# Substitutions in an antibody Fv designed against CbpM

The target was the chaperone-modulator protein CbpM from Providencia. Its site combined helices and loops bearing both hydrophobic and charged side chains.

Target sequence: MEQFAPLTIVDFCVHTGLIEDELYEIVGLGIVQPIEMNNQWLFDEQSIIIVKRAVRLYHELEIDWPGIAMAINLLDQNEILRRENEILRLQLGRFID

Starting Fv: VH: QVQLQQSGAELVKPGASVKISCKASGVDFTSHFLNWVKQRPGKGLEWIGQITPGSGHTNYNGKFKGKATLTADKSSSTAYMQLSSLSSEDSAVYFCARRLPSGSGGLKDYWGQGTSVTVSS VL: DIQMTQTTSSLSASLGDRVTISCRASQDIDDFLNWYQQKPDGTVKLLIYYADRLQSGVPSRFSGSGSGTDYSLTISNLEQEDIATYFCQQDFELSLTFGGGTKLEIK

Structure prediction before any mutation:
Amino acid sequence: MEQFAPLTIVDFCVHTGLIEDELYEIVGLGIVQPIEMNNQWLFDEQSIIIVKRAVRLYHELEIDWPGIAMAINLLDQNEILRRENEILRLQLGRFID
Amino acid sequence: QVQLQQSGAELVKPGASVKISCKASGVDFTSHFLNWVKQRPGKGLEWIGQITPGSGHTNYNGKFKGKATLTADKSSSTAYMQLSSLSSEDSAVYFCARRLPSGSGGLKDYWGQGTSVTVSS
Amino acid sequence: DIQMTQTTSSLSASLGDRVTISCRASQDIDDFLNWYQQKPDGTVKLLIYYADRLQSGVPSRFSGSGSGTDYSLTISNLEQEDIATYFCQQDFELSLTFGGGTKLEIK
Repeated sequence: MEQFAPLTIVDFCVHTGLIEDELYEIVGLGIVQPIEMNNQWLFDEQSIIIVKRAVRLYHELEIDWPGIAMAINLLDQNEILRRENEILRLQLGRFID
Repeated sequence: QVQLQQSGAELVKPGASVKISCKASGVDFTSHFLNWVKQRPGKGLEWIGQITPGSGHTNYNGKFKGKATLTADKSSSTAYMQLSSLSSEDSAVYFCARRLPSGSGGLKDYWGQGTSVTVSS
Repeated sequence: DIQMTQTTSSLSASLGDRVTISCRASQDIDDFLNWYQQKPDGTVKLLIYYADRLQSGVPSRFSGSGSGTDYSLTISNLEQEDIATYFCQQDFELSLTFGGGTKLEIK
């Protein structure tokens, strides 16, 4: 089990360096999915990792959050295709080392 | 402006407890983490834990579970740290520090002046 | 926990020098690395956040660099007021950790 309890919006913002408006935007864009409990959002430690990587991309690419959401989706699709390619290569066996 | 004012130096005996305070001004006390940090002479900084004053939720460094207890009083905008079962290893300067998010992964830190705790027989 | 290592515990330099202080994390921390200055009187101040972003009010002679596990703080054109101990600190995970510090002295 995780060492820390899930974080509220306020606590999550401190750990990620986001202001609340940014957090609402990136949740709305699907970059991170909160846990909805008792009419409030909670964020687990995996959510911190996801958002911290999104913040890194934000700084590296210097584009807006909608652009970051698109980039993340494309990177995810690329990884899926890469894994399918590996599976297909293994199935061909004799011709792919 | 954000200010954190800590209570004064403490001289205490082994086995006793001590409670030090950190009074915040210039910002909403209840909305953001307040961290506590230990510094022994000749040693680096150690994070003890954090408290969200509005909810009272705490997270502790496992090394300090059972040693430190963090609390907050919203009406006085004051956070407290109690150290129990004091030994010479607890002699240190203790800081409170507050972090505020500044957007896009940024943050702002404000530190108290430190509180010296000396444990002597 | 993520361990932060500053292998140089003390460093002597002359006024006007360029000084580099190193910090290594035990795992990739995605640039979530801060630099703190502690003056001899004990005052602690954030200098650099997110590896290379200069905090408001910090002189431009301070800069940060690095990525992954290896990070550096550089002080160009060293001044007397820069006598201090410098700590790196990760905030990639909830359990915050600091480096052991590098004490900077002027010879």

Residues were numbered sequentially along each chain, not by an antibody scheme. Nothing was measured: all structures and effects came from computational prediction. Each mutant was compared with the reference, the best design up to that point.

## Light-chain phenylalanine 32 to tyrosine and tyrosine 50 to lysine

Phe32 lay against target Lys52 and Val55, while Tyr50 touched target Val55 and His59 and hydrogen-bonded to the Arg56 backbone. Predicted binding was diminished by the pair, which was dropped. No reliable pose emerged, so contacts could not explain the loss.

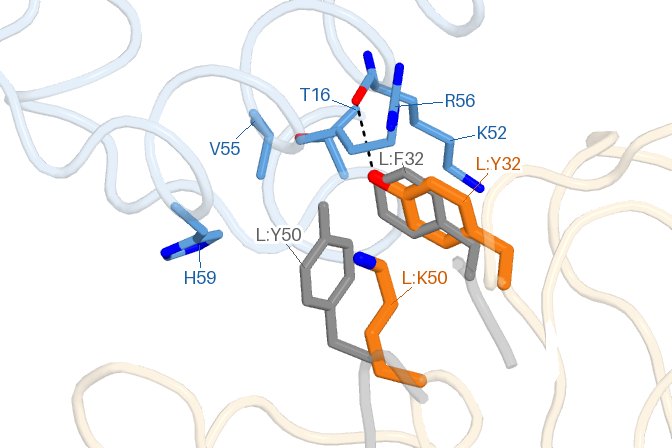
Light-chain phenylalanine 32 to tyrosine and tyrosine 50 to lysine, with old side chains gray, new ones orange, and target residues including Lys52, Val55 and His59 blue. Each close-up shows one of several predicted models, with close polar atoms joined by dashes; some don't hold up in repeat predictions, and the text doesn't count them.

## Heavy-chain proline 101 to arginine and glycine 103 to serine; light-chain serine 95 to tyrosine

Pro101 touched target Cys13, Val14 and Gly17, Gly103 shared a backbone hydrogen bond with target Gly17, and Ser95 met target Phe4. Modelled affinity was neither raised nor lowered appreciably, and the reference stood.

In a shifted pose, Arg101 hydrogen-bonded to the target His15 backbone and the Ser103 backbone to target His59, while Tyr95 grazed target Glu45. Lost contacts elsewhere, and the positive Arg101 approaching target Lys52, may have offset these gains.

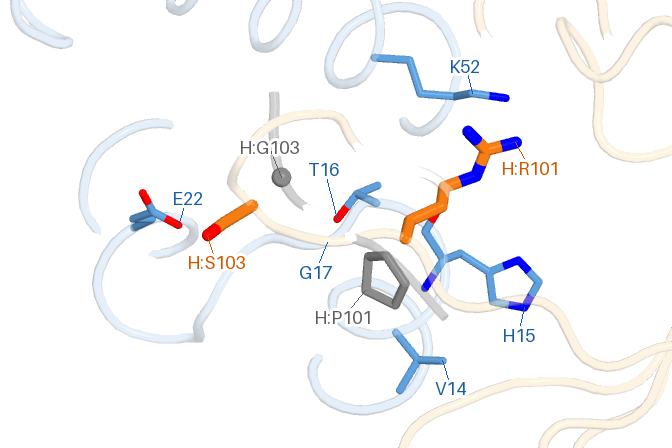
Heavy-chain proline 101 to arginine and glycine 103 to serine near target His15, Gly17 and Lys52, with the old binder overlaid on the new pose.

## Light-chain tyrosine 50 to glycine and arginine 53 to isoleucine

Tyr50 contacted target Val55, Arg56 and His59, and light-chain Arg53 hydrogen-bonded to that histidine. With both substitutions in place, the mutant was predicted to roughly match the reference and was not kept. Gly50 made no lasting contact, while Ile53 rested on target His59, suggesting that the old hydrogen bonds contributed little.

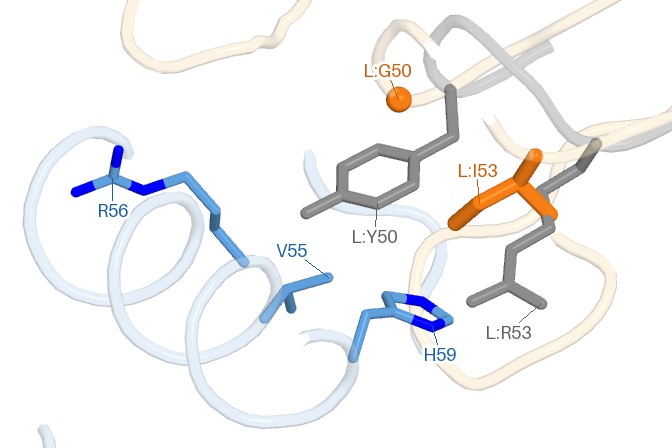
Light-chain tyrosine 50 to glycine and arginine 53 to isoleucine beside target Val55, Arg56 and His59.

## Light-chain leucine 94 to glycine

Leu94 sat among target Phe4, His15 and Ile48. Predicted binding was greatly diminished by glycine, so leucine stayed. The mutant could not be placed reliably, probably because glycine left a largely hydrophobic patch uncovered and loosened CDR-L3.

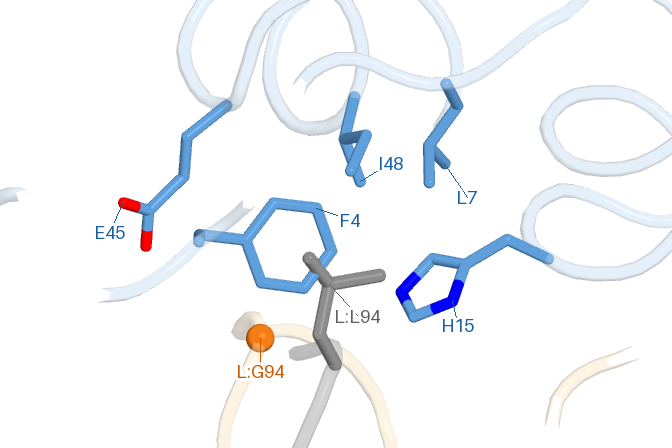
Light-chain leucine 94 to glycine among target Phe4, His15 and Ile48.

## Light-chain aspartate 91 to asparagine

Asp91, in CDR-L3, hydrogen-bonded through its backbone to target Lys52. Computed affinity was sharply lowered, and aspartate stayed. No dependable pose resulted. Because asparagine has nearly the same shape but is neutral, a negative charge near that lysine probably mattered.

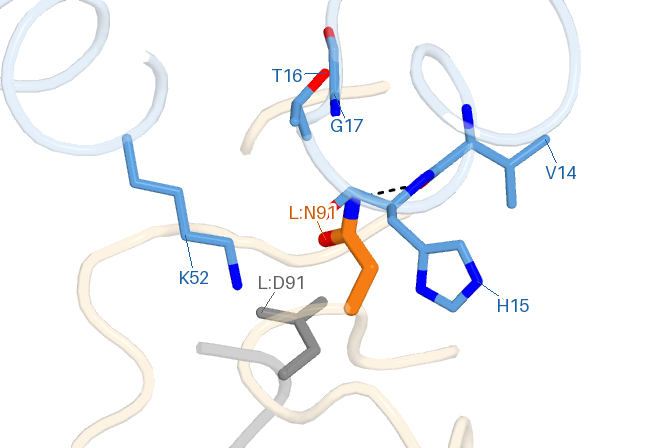
Light-chain aspartate 91 to asparagine near target Thr16 and Lys52.

## Heavy-chain glycine 103 to serine; light-chain glutamate 93 to glycine and serine 95 to tyrosine

Gly103 bonded to the target Gly17 backbone, Glu93 lay near the like-charged target Glu45, and Ser95 touched target Phe4. With these substitutions, the mutant was predicted to outbind the reference, and it replaced it.

The pose shifted: the Ser103 backbone bonded to target His59, Tyr95 rested on target Phe4, and heavy-chain Ser55 and His57 engaged target Asp11. Relief of repulsion at position 93 was a plausible cause, although no mutant isolated it.

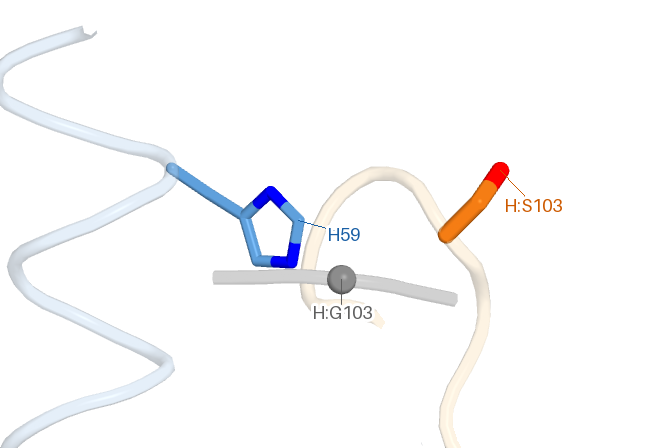
Heavy-chain glycine 103 to serine near target His59, with the old binder overlaid on the new pose.

## Light-chain phenylalanine 32 to glutamine

Phe32, in CDR-L1, now leaned on target Lys52 and Arg53. Predicted binding was enhanced by glutamine, which was carried forward.

Gln32 still lay against target Lys52 and added a hydrogen bond to its backbone, which a phenyl ring cannot form. That bond probably helped. Heavy-chain Ser103 also exchanged its bond to target His59 for contacts with target Glu22 and Tyr58.

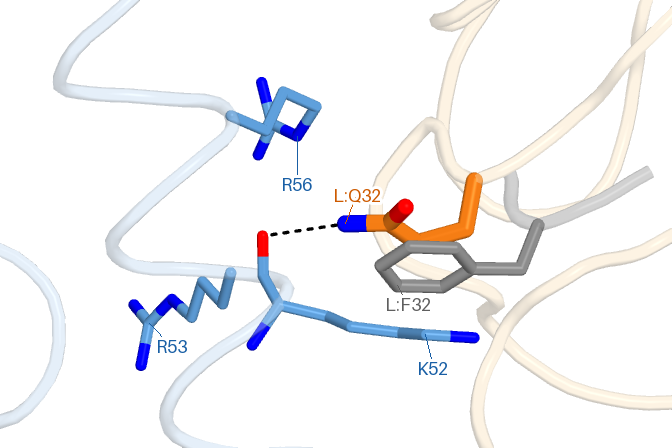
Light-chain phenylalanine 32 to glutamine beside target Lys52, Arg53 and Arg56.

## Heavy-chain phenylalanine 33 to leucine and proline 101 to arginine

Phe33 covered target Val14 and His15, and Pro101 touched target Thr16 and Gly17. Modelled affinity was raised, and both substitutions entered the reference.

Leu33 kept the same partners. Arg101 retained proline's contacts, hydrogen-bonded to the target His15 backbone and lay against target Lys52. These additions may have outweighed charge repulsion in this background, but neither substitution was tested alone.

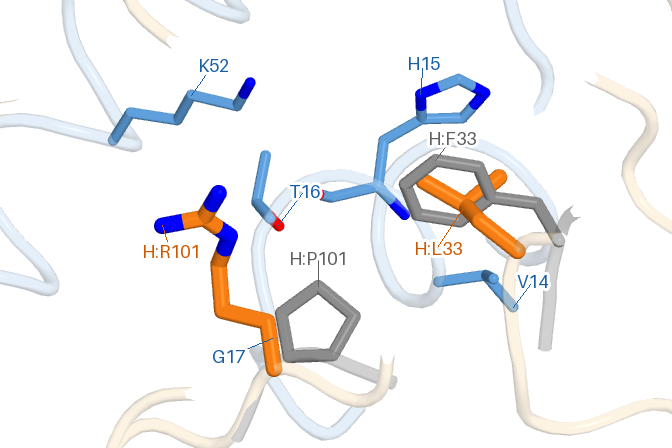
Heavy-chain phenylalanine 33 to leucine and proline 101 to arginine near target Val14, His15 and Lys52.

## Light-chain aspartate 30 to glutamate, glycine 93 to leucine and tyrosine 95 to phenylalanine

Asp30 formed salt bridges with target Arg53 and Arg56, the Gly93 backbone bonded to target Lys52, and Tyr95 grazed target Glu2, Phe4 and Glu45. The mutant was predicted to underperform the reference badly and was dropped.

Glu30 lost both salt bridges, Leu93 lost the backbone bond, and Phe95 had no stable partner. Glutamate may have been too long, or leucine too bulky for the loop.

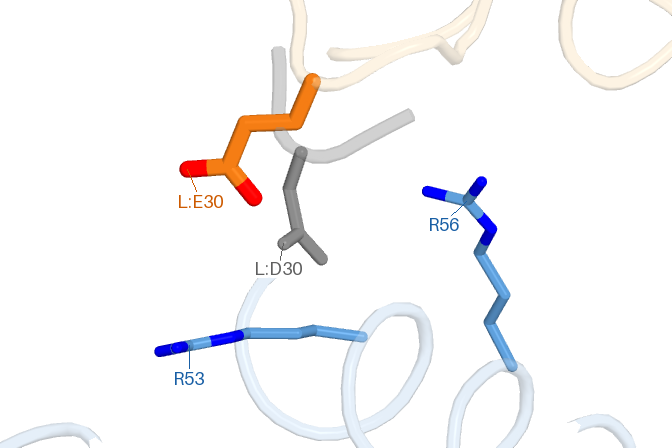
Light-chain aspartate 30 to glutamate beside target Arg53 and Arg56.

## Heavy-chain serine 104 to aspartate; light-chain tyrosine 95 to tryptophan

The Ser104 backbone bonded to target His59, while Tyr95 skimmed target Glu2, Phe4 and Glu45. Predicted binding was diminished, and the reference stood.

Both new residues made only glancing contact, and heavy-chain Ser103 lost target Glu22 and Tyr58. A disturbed CDR-H3 was one possible cause, though tryptophan could have contributed.

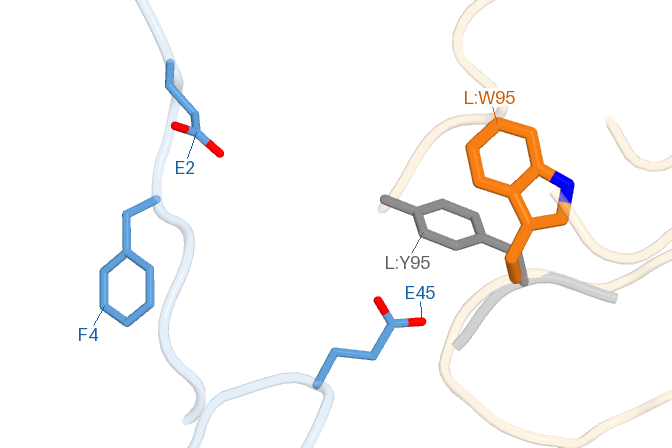
Light-chain tyrosine 95 to tryptophan near target Glu2, Phe4 and Glu45.

## Light-chain aspartate 52 to glycine and phenylalanine 92 to tyrosine

Asp52 sat near target Glu60, and Phe92 rested on target Ile49. Computed affinity was essentially unchanged, and neither substitution was kept. Tyr92 preserved the ring contact, while Gly52 removed a like-charge pairing that had apparently cost little.

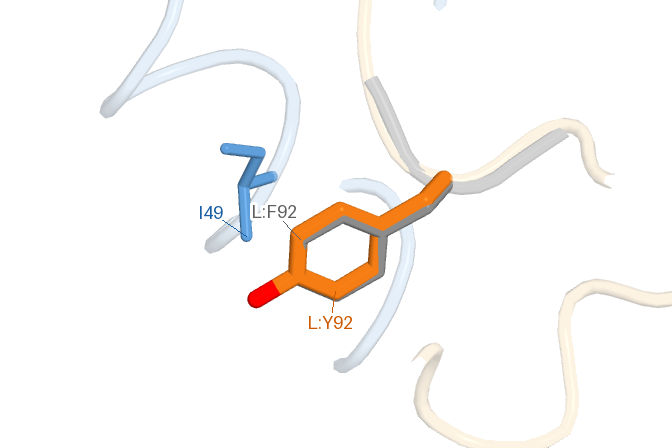
Light-chain phenylalanine 92 to tyrosine beside target Ile49.

## Light-chain tyrosine 50 to histidine and tyrosine 95 to phenylalanine

Tyr50 spanned target Arg56 and His59, and Tyr95 brushed target Glu2, Phe4 and Glu45. With both replaced, the mutant was predicted to underperform the reference and was discarded.

Phe95 settled against target Glu2 and Phe4, but His50 and heavy-chain Gly106 both lost target His59. Since glycine had earlier been tolerated at position 50, lost ring contact alone was an incomplete explanation.

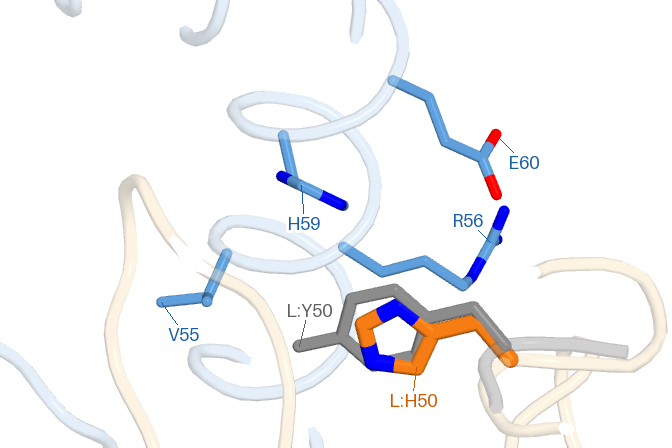
Light-chain tyrosine 50 to histidine near target Arg56 and His59.

## Heavy-chain histidine 57 to phenylalanine, arginine 101 to lysine and glycine 105 to leucine

His57 touched target Leu7 and Asp11, Arg101 bonded to the target His15 backbone, and Gly105 grazed target His59. Predicted binding was largely unaffected, and the reference stood.

Phe57 additionally reached target Ala5 and His15, Lys101 lost the hydrogen bond, and Leu105 remained peripheral. Gains and losses may have cancelled.

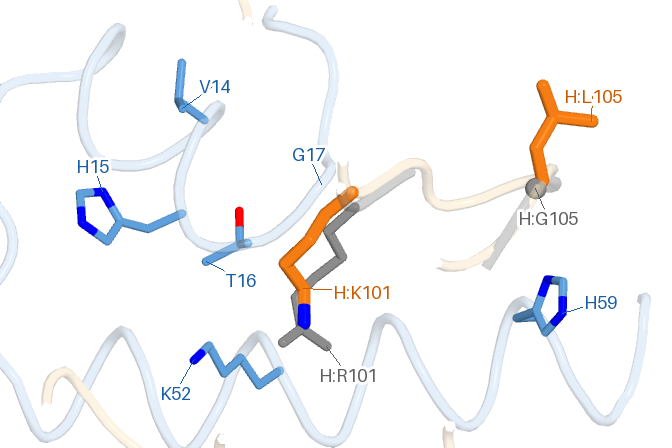
Heavy-chain arginine 101 to lysine and glycine 105 to leucine near target His15, Lys52 and His59.

## Heavy-chain threonine 52 to valine

Thr52, in CDR-H2, lay against target Val14. Modelled affinity was neither raised nor lowered appreciably, so threonine stayed. The similarly shaped valine kept that contact, suggesting that the hydroxyl was dispensable.

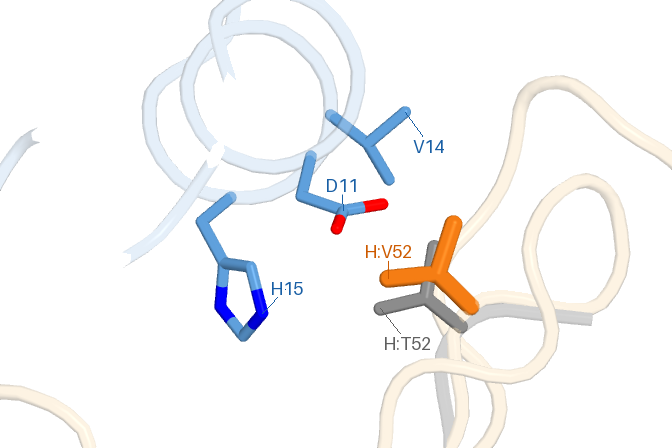
Heavy-chain threonine 52 to valine beside target Asp11, Val14 and His15.

## Heavy-chain leucine 33 to phenylalanine and glycine 105 to leucine; light-chain aspartate 30 to tyrosine

Leu33 covered target Val14 and His15, Gly105 skimmed target His59, and Asp30 paired with target Arg53 and Arg56. The mutant was predicted to fall far short of the reference and was dropped.

No trustworthy pose emerged. Phe33 and Leu105 had each been tolerated before, so suspicion fell on losing the Asp30 charge, although that was not isolated.

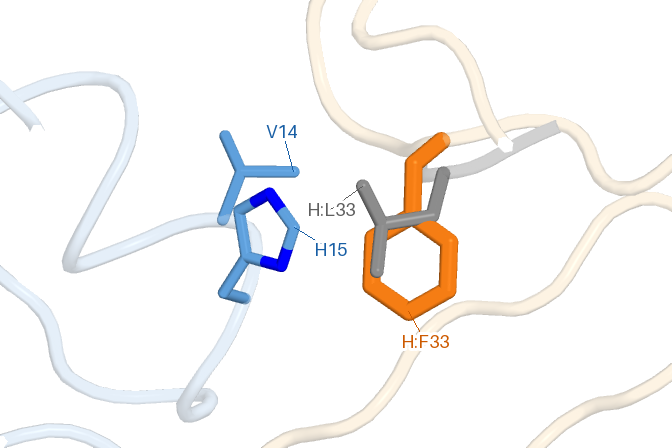
Heavy-chain leucine 33 to phenylalanine near target Val14 and His15, with the mutant overlaid on the earlier pose.

## Heavy-chain serine 102 to arginine; light-chain tyrosine 50 to aspartate and phenylalanine 92 to tryptophan

Ser102 grazed target Gly17 and Val55, Tyr50 touched target Arg56 and His59, and Phe92 met target Ile49. Predicted binding was greatly diminished, and the reference stood.

Trp92 kept its partner, but Asp50 lost target His59 and Arg102 gained nothing. Heavy-chain Arg101 and Ser104 lost their hydrogen bonds to the target, perhaps because the large arginine distorted CDR-H3.

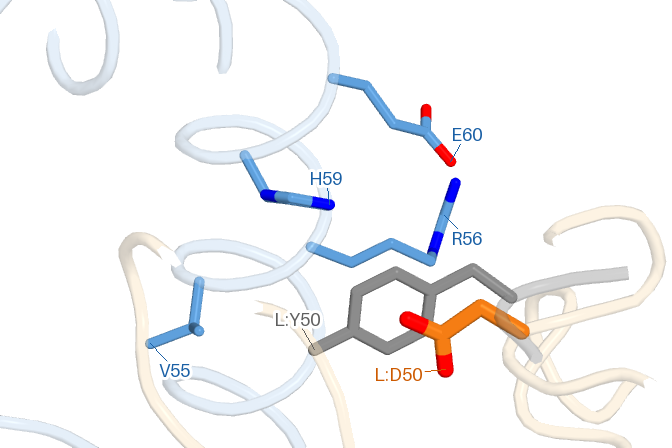
Light-chain tyrosine 50 to aspartate near target Arg56, His59 and Glu60.

## The resulting design and what the predictions favored

The best design carried heavy-chain Leu33, Arg101 and Ser103 with light-chain Gln32, Gly93 and Tyr95. It had a confidently modelled interface and was predicted to bind far better than the starting Fv.

Final Fv: VH: QVQLQQSGAELVKPGASVKISCKASGVDFTSHLLNWVKQRPGKGLEWIGQITPGSGHTNYNGKFKGKATLTADKSSSTAYMQLSSLSSEDSAVYFCARRLRSSSGGLKDYWGQGTSVTVSS VL: DIQMTQTTSSLSASLGDRVTISCRASQDIDDQLNWYQQKPDGTVKLLIYYADRLQSGVPSRFSGSGSGTDYSLTISNLEQEDIATYFCQQDFGLYLTFGGGTKLEIK

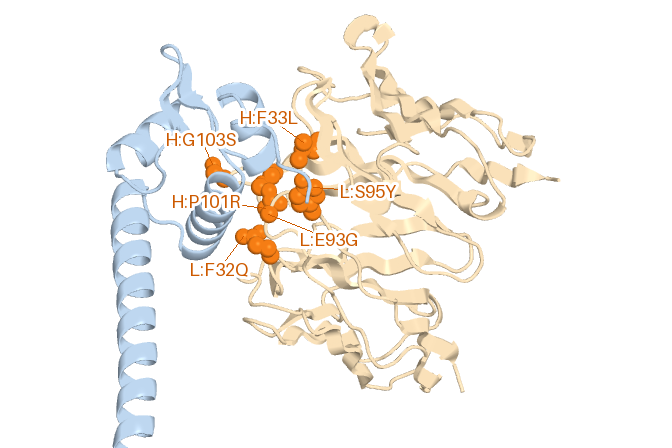
The final complex, with the target pale blue, the binder pale orange and substituted side chains as orange spheres.

In the light chain, single substitutions gave the clearest evidence. The predictions favored hydrophobic leucine at 94 against target Phe4, His15 and Ile48, an acid at 91 to pair with target Lys52, and glutamine at 32 to reach that lysine's backbone. Combined substitutions pointed to a short acid at 30 for target Arg53 and Arg56, and glycine at 93.

In the heavy chain, also on combined evidence, they favored leucine at 33 over target Val14 and His15, arginine at 101 reaching the target His15 backbone, and a small polar serine at 103 beside target Glu22.

The predictions argued against stripping the light-chain Leu94 side chain or neutralizing Asp91. Less certainly, they disfavored replacing light-chain Asp30, placing an acid near target Glu45, putting lysine, histidine or aspartate at light-chain 50, and adding charge at heavy-chain 102 or 104.